# Mutating a minibinder against a Nocardia DUF3558 protein

The target was the DUF3558 domain-containing protein from Nocardia cyriacigeorgica.

Target sequence: MRSPRKFLATAVIAAAALTVAGCESDEGIPASSPTSSSTTAATTTATEPARPDLAGLPTCDAIADRLGRPELTGGTQTDHDPAGYNGRGVYRVCAWKSGTADVEAGVMRYPAEPLVDAGFTNMMMLCPGEAAPPIGIAQRAAFCESTRKPECGVFLDQGTAFIDVSWGRDEAADPAVCQADVIAVATATSELVG

Starting binder: QLEEVMPFFSSKLSALRFLIAVQVDYILSLIEQIEKESKKENSDKKKLKELIEELIKAIETYIELKEEYFEQKEKEEEEAEKQ

None of these binders was made or assayed; structures and binding outcomes alike were computed.

## The binder's loop and flanking helices

Candidate 1 carried F9I/R17W/E53Y, which in this model left the binder far worse at binding. No reliable pose emerged. Binder F9 had rested on target Y91 and V93, and binder R17 on target M123, so a lost ring or an oversized tryptophan may have been responsible. The starting design remained the incumbent.

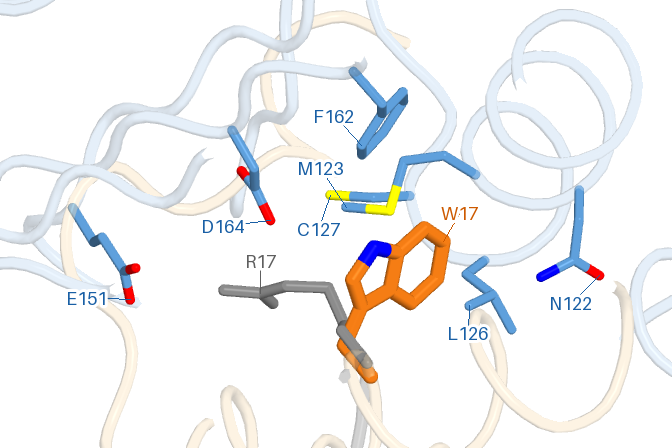
R17W overlaid on the earlier pose near target M123 and D164, with the old side chain gray, the new one orange and target residues blue. Only one of the repeated predictions is pictured each time, with dashes for its possible hydrogen bonds; some don't hold up in repeat predictions, and the text doesn't count them.

Owing to E4D/F18L/F70Y, the complex of candidate 2 was predicted to weaken, and its geometry was uncertain. Binder F18 had nestled among target H80, Y91 and M108, a site leucine might fill poorly, though altering binder F70 beside target R5 and L126 could also have mattered. The set was dropped.

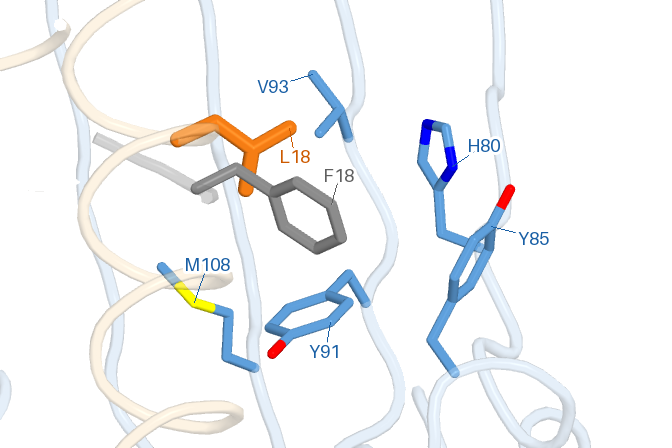
F18L beside target H80, Y91 and M108.

When I34V/K49R went into candidate 3, predicted affinity held, and the incumbent stayed. Binder I34 had only grazed target V20, and neither new side chain engaged the target. Binder F18 lost contact with target M108 at no evident cost.

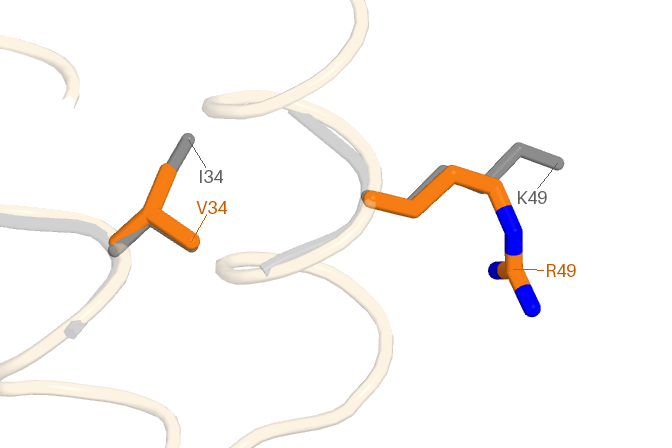
I34V/K49R, with the old binder overlaid on the new pose and no target residue close enough to draw.

Candidate 4, V5A/I52T/K66F, was flagged as a possible no-op for predicted affinity and left behind. The smaller residues at binder positions 5 and 52 largely let go of target Y85 and E24. In a shifted pose, binder F66 kept target L126 and exchanged target A9 for F7, perhaps compensating.

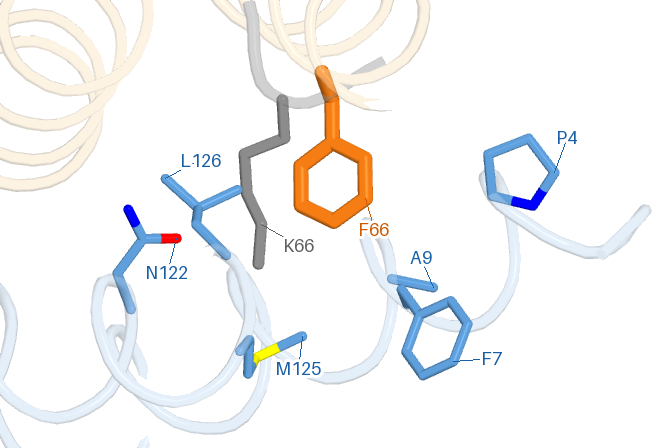
K66F near target F7, A9 and L126.

Once E50D/E53V/E77L was made in candidate 5, the modelled interaction stayed level with the incumbent, which was retained. Binder positions 50 and 53 had no lasting contacts before or after, while position 77 moved from target R148 to T147, suggesting little dependence on that glutamate.

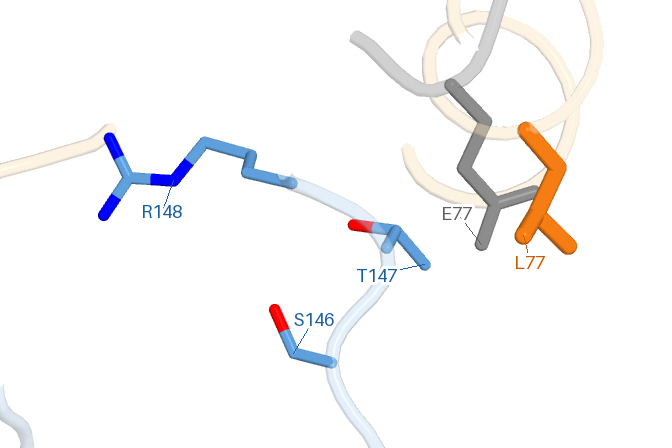
E77L beside target S146, T147 and R148.

In this model, Q1G/S10D/S11E left candidate 6 worse at binding, and it was discarded. Binder S10 had hydrogen-bonded to target E104 through both backbone and side chain; aspartate did neither. Two new acids near a glutamate plausibly repelled the loop, even though binder K12 found salt bridges to target D102 and E104.

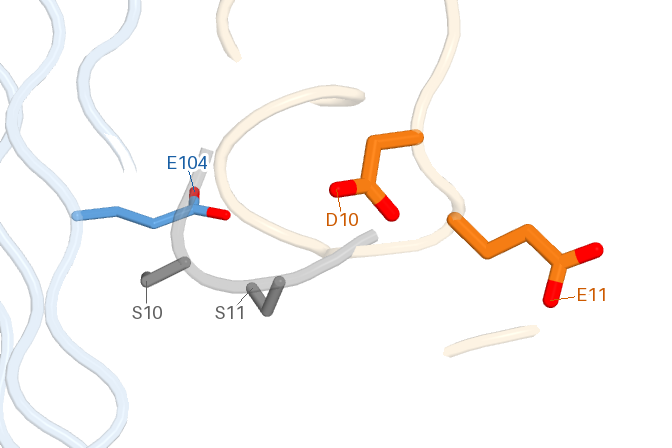
S10D/S11E near target E104, with the old binder overlaid on the new pose.

## Aromatic contacts with the target's strands and helices

With S29Y/Y62L, candidate 7's complex was predicted to stay about as stable, so the incumbent stood. Binder Y29 lay against target R88, as serine had. Binder L62 gave up tyrosine's contact with target I13 and its hydrogen bond to target N122, but binder K66 picked up that partner, possibly cushioning the loss.

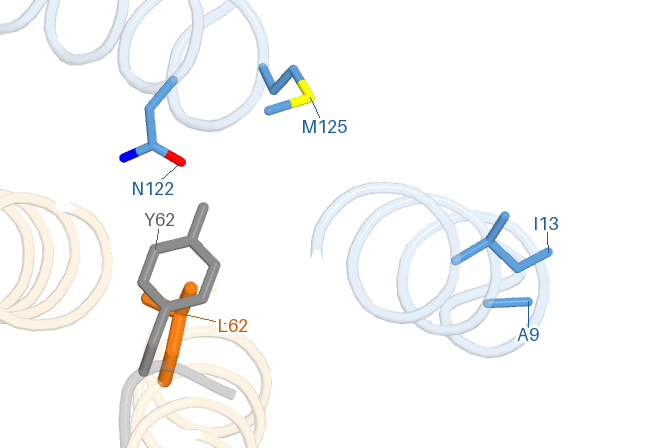
Y62L near target I13 and N122.

When F8N/E54A/K57H entered candidate 8, computed affinity was about unchanged, and nothing was carried forward. Binder N8 still met target T78, suggesting that this contact needed no ring. Binder positions 54 and 57 stayed out of the interface.

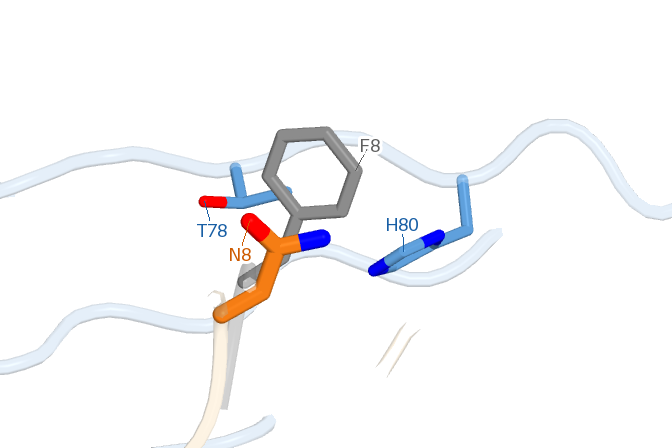
F8N beside target T78 and H80.

Candidate 9, F18N/L28P/E81L, drew a flag for a large predicted affinity loss and was rejected. It could not be placed convincingly. The mutations removed the ring against target H80, Y91 and M108, the leucine against target L115 and the acid paired with target R148. Proline may also have distorted the binder's second helix.

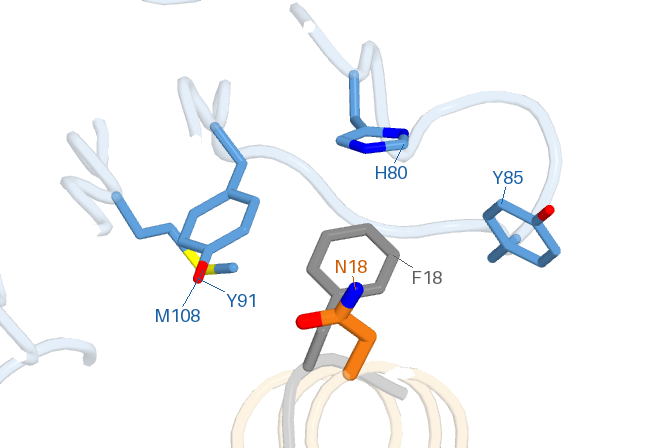
F18N overlaid on the earlier pose among target H80, Y85, Y91 and M108.

Once F8Y/E54H/F70E was made in candidate 10, the predicted interaction was severely undermined, leaving no trustworthy pose and the same incumbent. Binder F70 had covered target R5 and L126. A carboxylate would likely suit that leucine poorly, although the mutation was not isolated.

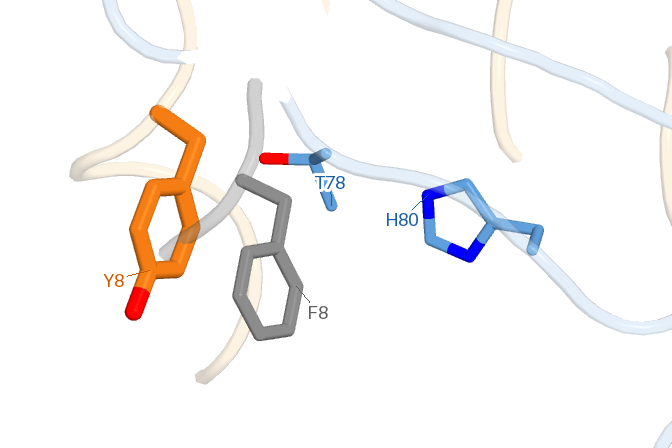
F8Y near target T78 and H80.

In this model, F18Y/S29Y made candidate 11 better at binding, and it became the incumbent. Binder Y18 preserved the packing with target H80, Y91 and M108 and added a hydrogen bond to the histidine; binder Y29 stayed on target R88. The new bond plausibly helped, but the pose also shifted, separating binder A21 from its packing on target M108 and binder D25 from target G89.

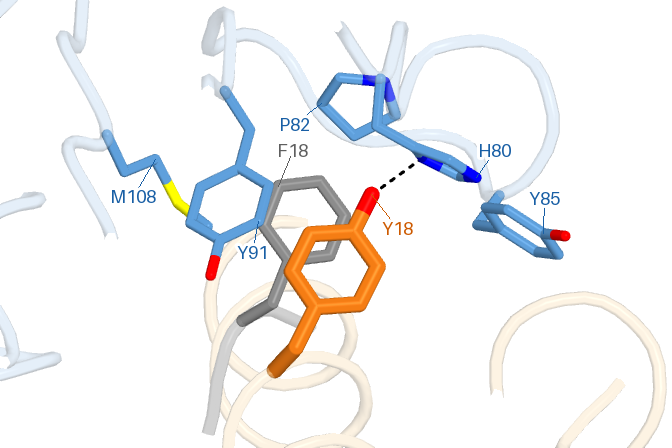
F18Y among target H80, Y91 and M108.

## The long helices and the target loops

Owing to F8Y/L28Q/K45E, candidate 12's modelled complex weakened, and it was set aside. Binder Y8 retained target T78, and position 45 remained unengaged. Binder Q28 abandoned target L115 and merely brushed target R88, which lost a backbone hydrogen bond from binder D25. Losing the leucine pairing seemed the likeliest cause.

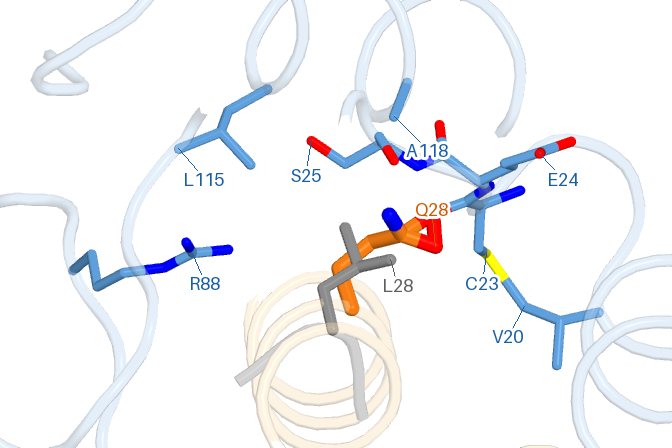
L28Q near target R88 and L115.

When V22T/Y62L went into candidate 13, predicted affinity fell sharply, and the pair was dropped. The more polar binder T22 kept target Y85 but lost P82, and binder D25 again lost its backbone bond to target R88. Binder K66 replaced Y62 in bonding to target N122, as in the neutral candidate 7, which cast suspicion on V22T without proving it responsible.

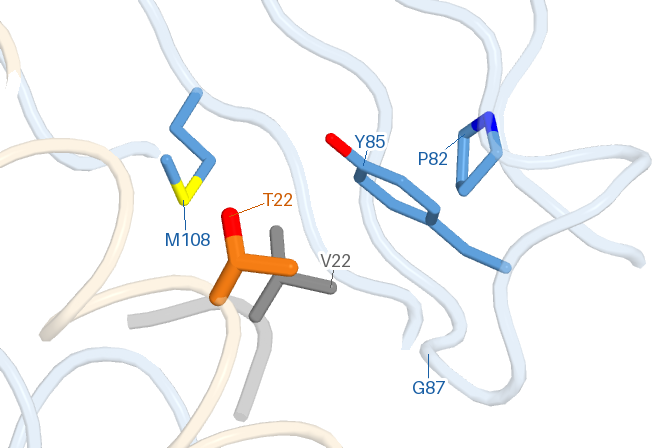
V22T beside target P82 and Y85.

Candidate 14, E35V/I56P/E81L, was flagged as possibly neutral for computed affinity and was not adopted. Binder V35 skimmed target E24, binder L81 released target R148, and position 56 made no stable contact. The contacts did not explain why a helical proline was tolerated.

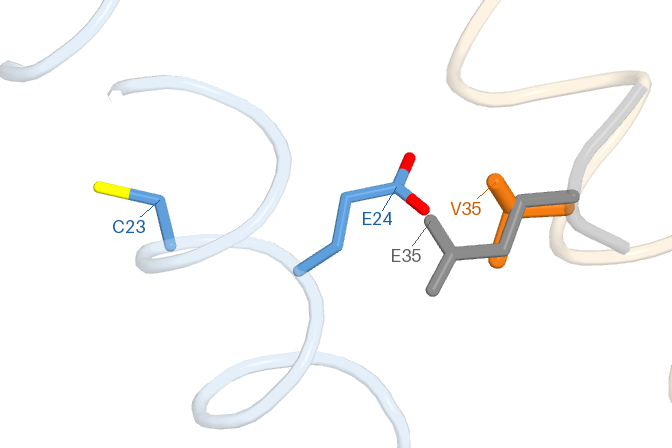
E35V near target C23 and E24.

## The target's helical surface and neighbouring strands

Once A21L/K66Y/E76D was made in candidate 15, the predicted interaction strengthened, and all three mutations joined the incumbent. Binder A21 had scarcely reached the target, whereas leucine met target G119, M123 and F162, apparently filling a nonpolar hollow. Binder Y66 kept target L126, added M125 and hydrogen-bonded to target N122, while binder D76 reached target R148. Any of these could have contributed.

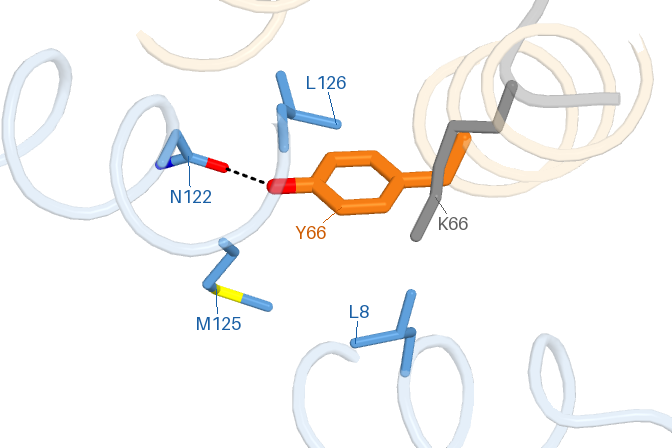
K66Y beside target N122, M125 and L126.

In this model, F8Y/I31K/Y62L left candidate 16 better at binding, making it the incumbent. Binder Y8 added target H80 to its contact with target T78. Where isoleucine had been unengaged, binder K31 hydrogen-bonded to the backbone of target V20 and A21, a natural role for a long, amine-tipped side chain. Binder L62 traded target V12 and N122 for V20. The pose shifted and binder Y18 lost its hydrogen bond to target H80. Since F8Y and Y62L had also appeared in poorer candidates, the gain probably depended on K31 or the combination.

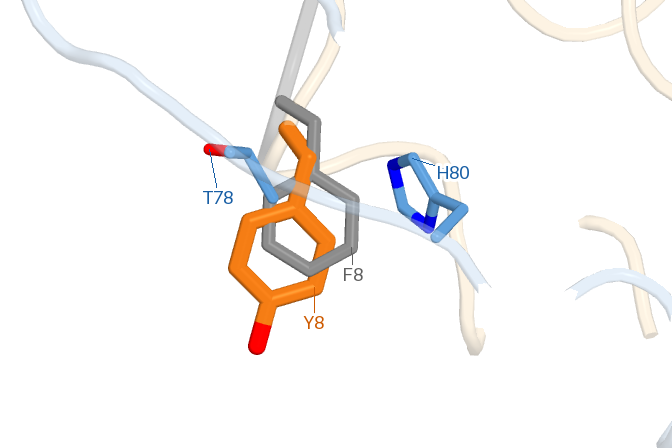
F8Y alongside target T78 and H80.

Owing to F9I/I27K/L62I, candidate 17's complex was predicted to weaken greatly, and the incumbent stayed. Binder F9 had spanned target H80, Y91 and V93; isoleucine made only glancing contact with target Y91 and E104. Binder K27 kept target V20 but brought charge to that nonpolar side chain, while binder I62 and V24 lost it. Both patches probably suffered.

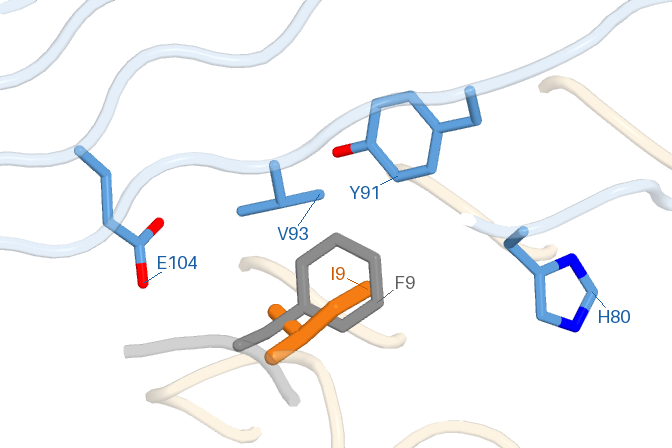
F9I near target H80, Y91, V93 and E104.

## The whole interface

Candidate 16 was the best design, predicted to bind far better than the start. It carried F8Y/F18Y/A21L/S29Y/I31K/Y62L/K66Y/E76D.

Final binder: QLEEVMPYFSSKLSALRYLILVQVDYILYLKEQIEKESKKENSDKKKLKELIEELIKAIETLIELYEEYFEQKEKDEEEAEKQ

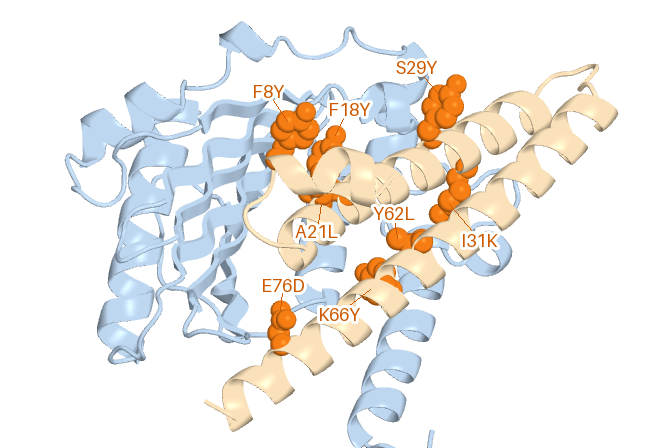
The final complex, with the target pale blue, the binder pale orange and side chains changed from the start as orange spheres.

Because mutations came in groups, preferences at single positions remained inferences. The predictions favored aromatic rings at binder positions 9 and 18 against target H80 and Y91, and a small, neutral hydrogen-bond donor at binder position 10 facing target E104. They favored nonpolar side chains at binder positions 21, 22, 28 and 70, meeting target M123, P82, L115 and L126 respectively. Binder Y66 and K31 accompanied gains, bonding to target N122 and the backbone around target V20, while binder D25 and E32, never varied, paired with target R88.

The predictions disfavored sets that put acids at binder positions 10 and 11, removed the rings at 9, 18 or 70, or replaced the nonpolar side chains at 22, 27 or 28 with polar ones.